The target is a metalloregulator of the ArsR/SmtB family of transcription factors. Its site is a helical surface that brings together residues from near both ends of the chain, with hydrophobic side chains accompanied by several basic ones.

Target sequence: MKNIYLFKALGEETKYKILKCLLSGELCACKIPEKIGKTQSNTSMHLAKLLKWGLIKSRRNGRMILYSIKDRRIEKIFKLIEG

Starting nanobody (VHH): EVQLVESGGGLVQAGDSLRLSCTASGRTVSTSIVAWFRQAPGKEREFVSVILPIYDVTDYADSVRGRFSISADSAKNTVYLQMNSLKPEDTAVYYCAVASLRYIRQVRDPNIYAHWGQGTQVTVSS

In silico complex, binder last:
């Protein structure tokens, strides 16, 4: 697993917000833009990168795409920084 | 008190390798953000590489990606920078620095690092 993408994701505002909103569990692609205050188009672009980097995963549920955290280090890191 | 001591610098030829070491005292590196920065004469200090040792999370400046490798030995409280395929443009004083994990979003910003080593000179001749 590539270790070099996690700092990049945490340091980019939109990717950081996506990861943070997924800490509470799986979310539909349709809900994420509203939760992070970004457009659907912008959010989808960042989600694609996070998927490619192996930090999140997706599954299809009917017409919906659901996202969740894949790299569990993310949860541990947020616990350390928030404390 | 926190102290960082770098070692391993020297004069080498282009294409050679060097390994830098940064040994910390007064602070555990395992759960700290530890980075290497470098400064060439007349230039600003620039980011080279960073590690969060406990989870082996790393990043690199584009100019060194694929040539340099950062690692840690938590038992020795030491961080290493393996520098391969050295080029004359890598010539600089190399500094290690440590920051609190709370700054994980700004790891490339030298201003978040509270403690710095004295630096070790790396000179690469053509």
């Amino acid at each position: 697993m590539k270790n070099i993408y996690l700092f990049k994701a945490l340091g980019e505002e939109t990717k950081y917000k996506i990861l943070k909103c997924l800490l509470s569990g799986e979310l539909c692609a349709c809900k994420i833009p509203e939760k992070i205050g970004k457009t659907q188009s912008n959010t989808s672009m960042h989600l694609a990168k996070l998927l490619k980097w192996g930090l999140i995963k997706s599954r299809r549920n009917g017409r919906m795409i659901l996202y969740s955290i894949k790299d569990r280090r993310i949860e541990k890191i947020f616990k350390l920084i928030e404390g | 008190e926190v102290q960082l001591v770098e070692s391993g610098g020297g004069l080498v030829q282009a294409g050679d390798s060097l390994r830098l070491s940064c040994t910390a005292s007064g602070r555990t590196v395992s759960t700290s953000i530890v980075a290497w920065f470098r400064q060439a004469p007349g230039k600003e200090r620039e980011f080279v590489s960073v590690i969060l040792p406990i989870y082996d999370v790393t990043d690199y400046a584009d100019s060194v990606r694929g040539r340099f490798s950062i690692s840690a030995d938590s038992a020795k409280n030491t961080v290493y920078l393996q520098m391969n395929s050295l080029k004359p443009e890598d010539t600089a004083v190399y500094y290690c620095a440590v920051a609190s994990l709370r700054y994980i979003r700004q790891v490339r910003d030298p201003n978040i690092y509270a403690h710095w080593g004295q630096g070790t000179q790396v000179t690469v001749s053509s």

Every structure and outcome here is a computed prediction, and none comes from measurement. Residues are numbered sequentially along each chain, not by an antibody scheme. The starting nanobody meets the site mainly through CDR2 and CDR3, both of which reach target Phe7 and Leu80.

## Design 1: L101G

Leu101 in the binder's CDR3 rests against target Leu80, and L101G removes its side chain. This design underperforms the starting nanobody in silico by a wide margin, and its binding mode cannot be modelled reliably. Glycine probably gives up a hydrophobic contact while also making the loop more flexible.

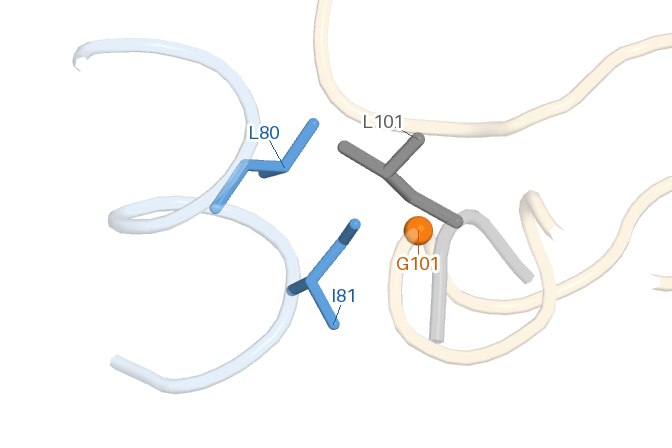
L101G beside target Leu80 and Ile81, with the old side chain in gray, the new residue in orange and target residues in blue. Here and below, any dashes link polar atoms that lie close in one sampled model; a bond that most other predictions lack is treated as absent in the text.

## Design 2: T58M

T58M replaces a CDR2 threonine that only grazes target Asn3, Ile4 and Phe7. The result is a better predicted binder than the start and becomes the best design so far. Met58 lies against Asn3 and Ile4, and its backbone hydrogen-bonds to that of Asn3. Elsewhere, binder Leu52 gains contact with Phe7, and binder Asp59 forms a salt bridge with target Lys8. The longer nonpolar side chain may help seat CDR2 as a whole.

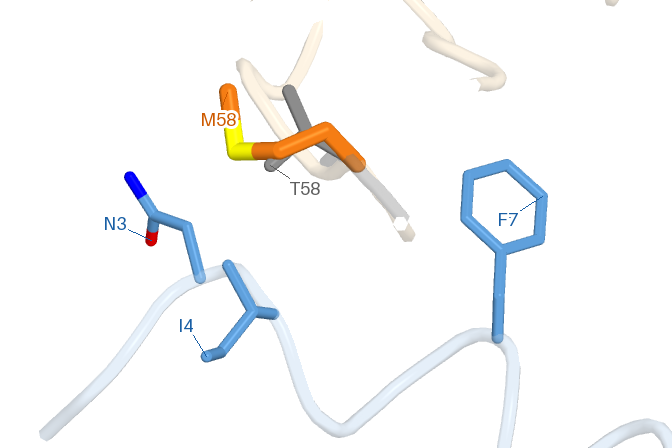
T58M with target Asn3, Ile4 and Phe7.

## Design 3: L101V

L101V shortens the CDR3 leucine that contacts target Leu80. The design is predicted to bind more tightly than the best design so far, and the edit is carried forward to give T58M+L101V. Val101 still touches Leu80, so the contacts do not explain the gain. One possibility is that the β-branched valine restrains the loop while supplying enough nonpolar surface.

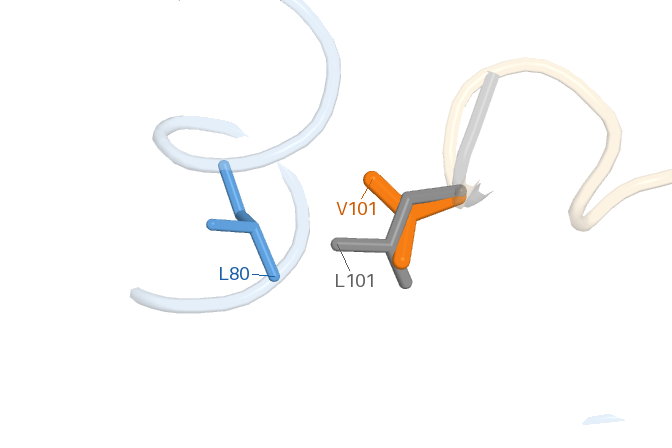
L101V next to target Leu80.

## Design 4: V101Y

V101Y puts a large aromatic residue in place of binder Val101, which meets target Leu80. It makes a much poorer predicted binder than T58M+L101V. Tyr101 keeps the Leu80 contact, and binder Arg105 gains a hydrogen bond to the backbone of target Leu10, but binder Leu52 loses target Ile77. The ring's bulk may disturb nearby packing, which suggests that this position suits a compact aliphatic side chain.

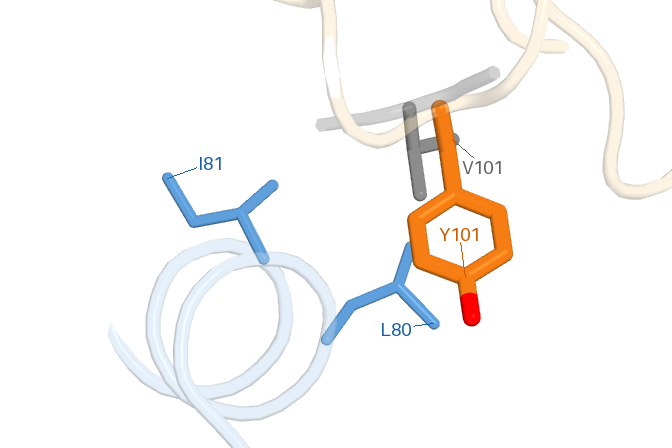
V101Y with target Leu80 and Ile81.

## Design 5: L52N

Leu52 in CDR2 contacts target Phe7 and Ile77, and L52N substitutes a polar residue of similar size. Predicted binding is far weaker than for the best design so far, and the nanobody's placement becomes uncertain. An amide is probably costly to bury between two nonpolar side chains that cannot replace its hydrogen bonds to water.

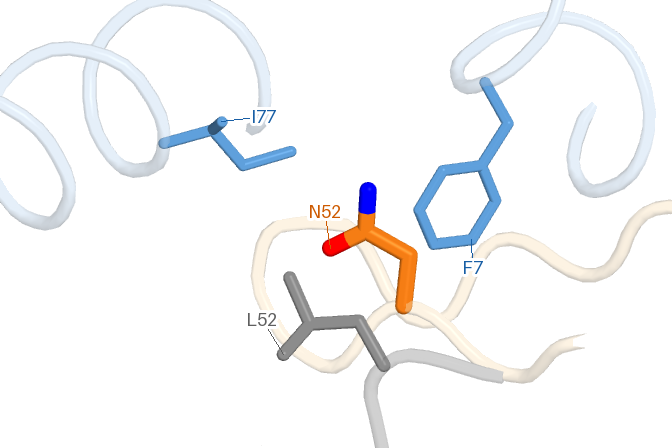
L52N laid onto the earlier design's pose, with target Phe7 and Ile77.

## Design 6: M58S

M58S exchanges the binder methionine lying against target Asn3 and Ile4 for a small polar residue. The design underperforms the best design so far in silico, so Met58 stays. Ser58 makes only marginal contact and lacks the backbone hydrogen bond to Asn3. Binder Asp56 also loses a hydrogen bond to Asn3, while binder Leu52 and Tyr60 part from target Phe7 and Ile4, respectively. Like threonine, serine seems too short to anchor this stretch.

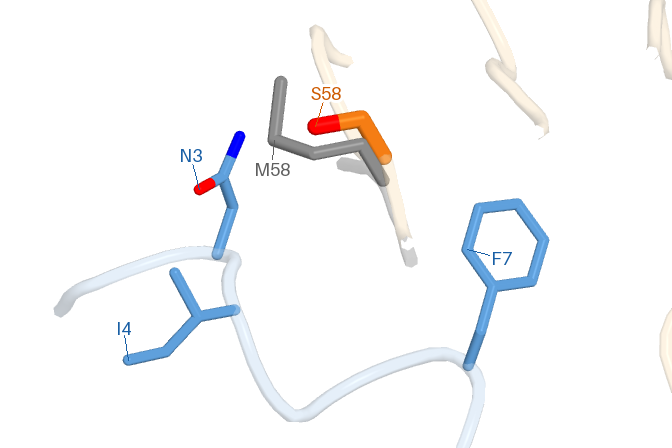
M58S with target Asn3, Ile4 and Phe7.

## Design 7: Y55I

Tyr55 in CDR2 lies along target Arg73, Lys76 and Ile77, and its backbone hydrogen-bonds to Arg73. With Y55I, the nanobody is predicted to bind much more weakly than the best design so far. Ile55 touches the same residues but lacks that hydrogen bond. Binder Leu52 also loses target Phe7 and Ile77, and binder Asp56 loses a hydrogen bond to target Asn3. Replacing a flat ring with a β-branched chain may distort the loop.

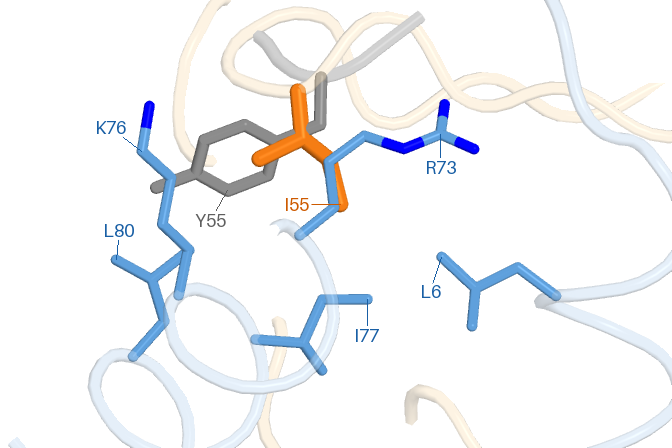
Y55I among target Leu6, Arg73, Lys76, Ile77 and Leu80.

## Design 8: V57A

V57A trims a CDR2 valine that touches target Leu6, Phe7 and Arg73. This is a poorer predicted binder than the best design so far. Ala57 retains Leu6 and Phe7 but no longer reaches Arg73. Binder Met58 loses its packing against target Asn3 and Ile4, and binder Tyr60 loses Ile4. Valine's volume therefore appears to support its neighbors as well.

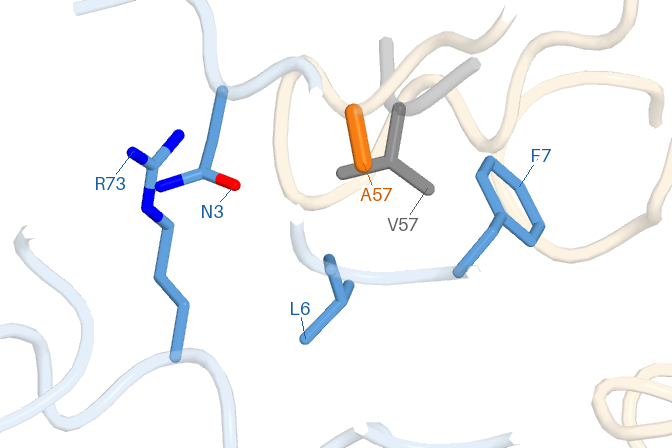
V57A with target Asn3, Leu6, Phe7 and Arg73.

## Design 9: I104T

Ile104 in CDR3 sits among target Phe7, Leu10 and Ile81, bridging the two parts of the site. I104T keeps the β-branch but shortens the side chain and adds a hydroxyl. In silico it greatly underperforms the best design so far, and no dependable model of the complex emerges. Threonine is likely too small or too polar for this hydrophobic patch.

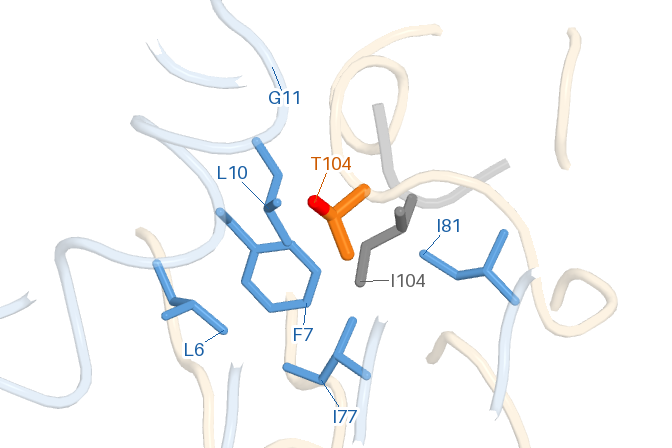
I104T laid onto the earlier design's pose, with target Leu6, Phe7, Leu10, Gly11, Ile77 and Ile81.

## Design 10: R108K

R108K changes a CDR3 arginine whose positive charge lies near that of target Lys8. Predicted binding is essentially unchanged, and the best design so far keeps Arg108. Lys108 places the same charge near Lys8, so any repulsion presumably persists. The effect of removing the charge is untested.

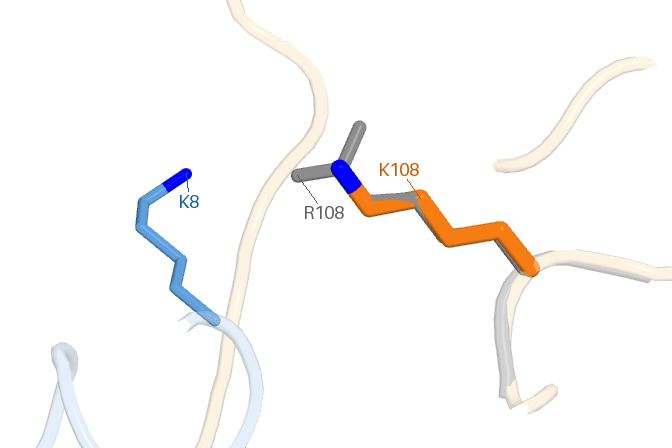
R108K near target Lys8.

## Design 11: R105I

Arg105 in CDR3 leans on target Tyr16, and R105I makes it shorter and nonpolar. The outcome is a far poorer predicted binder than the best design so far. Ile105 still contacts Tyr16 and adds target Gly11, so the contacts alone do not account for the drop. Arginine's charge or flexible reach may matter beside the aromatic Tyr16 and the target's acidic Glu13.

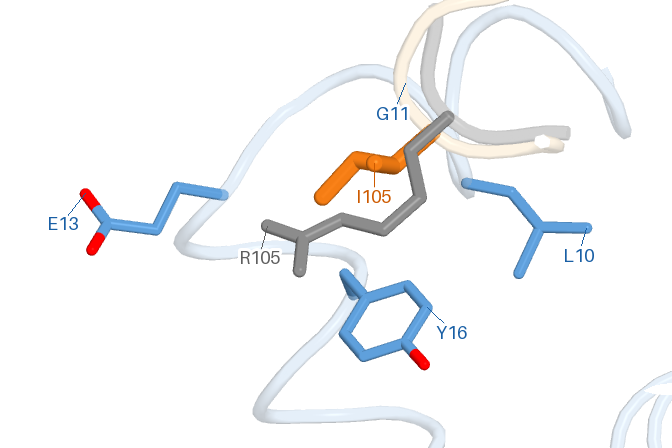
R105I with target Leu10, Gly11, Glu13 and Tyr16.

## Design 12: Y55W

Y55W enlarges the binder ring that lies against target Arg73, Lys76 and Ile77. Relative to the best design so far, binding is predicted to be much weaker. Trp55 keeps those contacts and the backbone hydrogen bond, and also reaches target Leu80, but binder Leu52 loses Ile77. The double ring may crowd its neighbor, at a cost that the added contact does not repay.

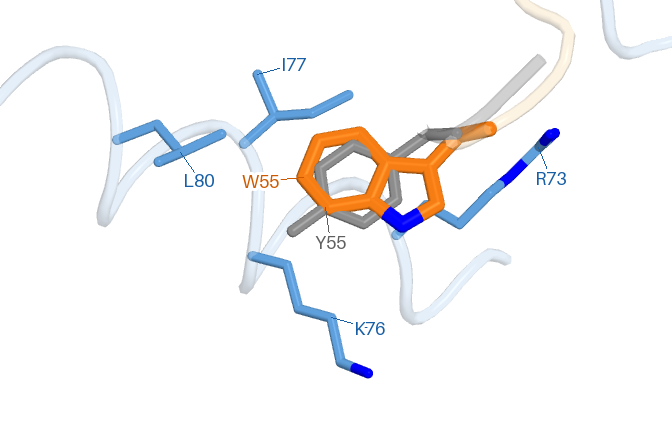
Y55W with target Arg73, Lys76, Ile77 and Leu80.

## Design 13: V107Y

Val107 in CDR3 touches target Phe7, and V107Y introduces an aromatic ring there. This design outperforms T58M+L101V in silico, making T58M+L101V+V107Y the best design so far. Tyr107 keeps the Phe7 contact, and Ile33 in the binder's CDR1 now meets Phe7 too. The gain plausibly comes from contact between the rings and a more complete enclosure of the phenylalanine.

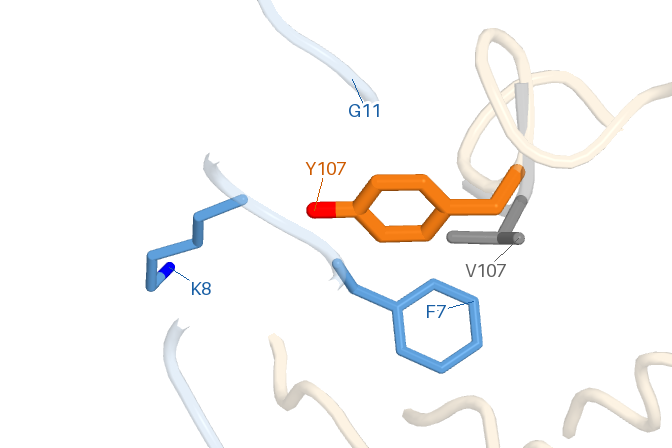
V107Y with target Phe7, Lys8 and Gly11.

## Design 14: Y55F

Y55F removes only the hydroxyl from binder Tyr55, which contacts target Arg73, Lys76 and Ile77. The design performs on a par with the best design so far in silico, and tyrosine is retained. Phe55 preserves these contacts and the backbone hydrogen bond and adds target Leu80, while binder Tyr60 loses target Ile4. Taken with isoleucine and tryptophan, this suggests that a single six-membered ring matters and the hydroxyl adds little.

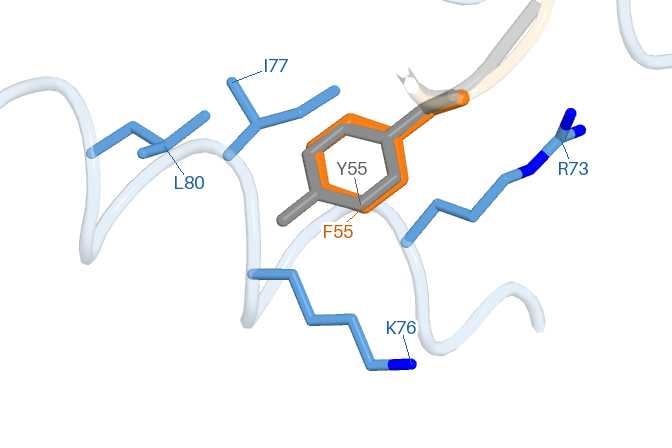
Y55F with target Arg73, Lys76, Ile77 and Leu80.

## Design 15: V57I

V57I adds one carbon to the binder valine that meets target Leu6, Phe7 and Arg73. The nanobody is predicted to bind more weakly than the best design so far. Ile57 keeps Leu6 and Phe7 but trades Arg73 for target Asn3, and binder Tyr107 gains target Gly11. Since alanine and isoleucine both lose Arg73, the space seems closely matched to valine.

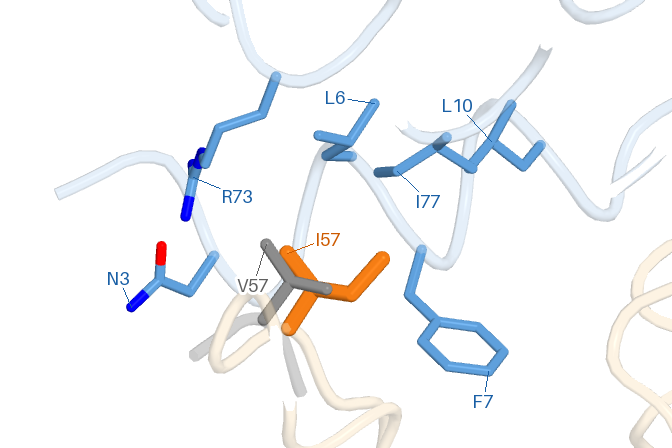
V57I among target Asn3, Leu6, Phe7, Leu10, Arg73 and Ile77.

## Design 16: I33W

I33W places tryptophan at the CDR1 position where isoleucine now touches target Phe7. It underperforms the best design so far severely in silico, and the bound arrangement is too uncertain to interpret. With several binder side chains already around Phe7, there is probably no room for an indole ring.

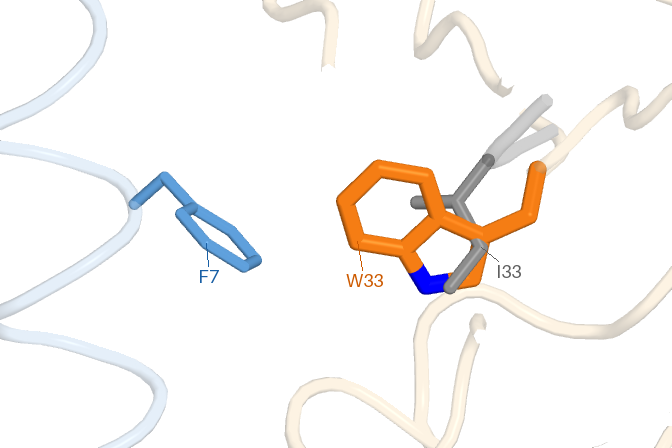
I33W beside target Phe7.

## Design 17: I51L

Ile51 in CDR2 has only glancing contact with target Phe7, and I51L swaps it for its isomer. This gives a poorer predicted binder than the best design so far. Leu51 is just as peripheral, so the contacts offer no explanation. The altered branching may affect how the nanobody's own core supports CDR2.

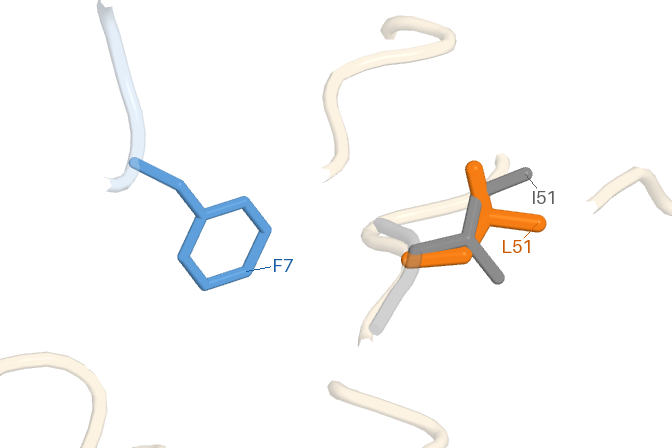
I51L near target Phe7.

## Final design and target preferences

The best design overall is T58M+L101V+V107Y. It is a far better predicted binder than the starting nanobody, and its interface is modelled with confidence.

Final sequence: EVQLVESGGGLVQAGDSLRLSCTASGRTVSTSIVAWFRQAPGKEREFVSVILPIYDVMDYADSVRGRFSISADSAKNTVYLQMNSLKPEDTAVYYCAVASVRYIRQYRDPNIYAHWGQGTQVTVSS

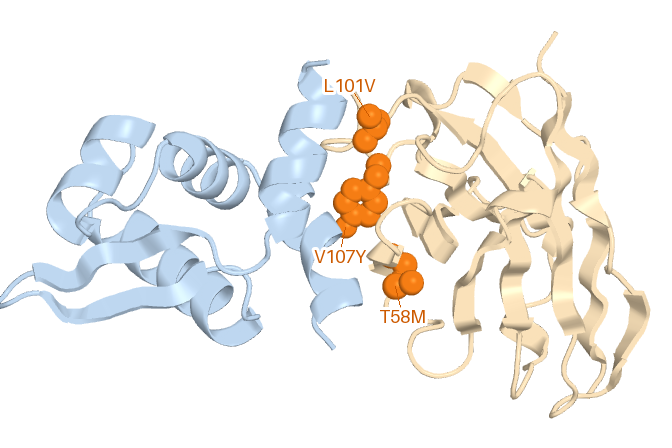
The final complex, with the target in pale blue, the binder in pale orange and the side chains changed by T58M+L101V+V107Y as orange spheres.

The predictions favor a binder that surrounds target Phe7 with well-fitted, mostly nonpolar side chains. Binder Ile33, Val50, Leu52, Val57, Ile104 and Tyr107 do this, with Leu52 and Ile104 also reaching target Ile77 and Ile81, respectively. Around that center, the models prefer a compact valine at binder position 101 against target Leu80, a tyrosine or phenylalanine at 55 along target Arg73, Lys76 and Ile77, and a methionine at 58 against target Asn3 and Ile4. Arginine is favored over isoleucine at 105, beside target Tyr16. Binder Asp59 pairs with target Lys8, although no edit tests its contribution.

The predictions disfavor polar replacements at binder positions 52 and 104, short polar residues at 58, glycine at 101, and oversized rings at 33, 55 and 101. Isoleucine is a poor substitute for the ring at 55, and even modest changes to Val57 or Ile51 weaken predicted binding. Additional contacts alone are not enough: the favored side chains appear to fill the available space while leaving their neighbors' packing intact.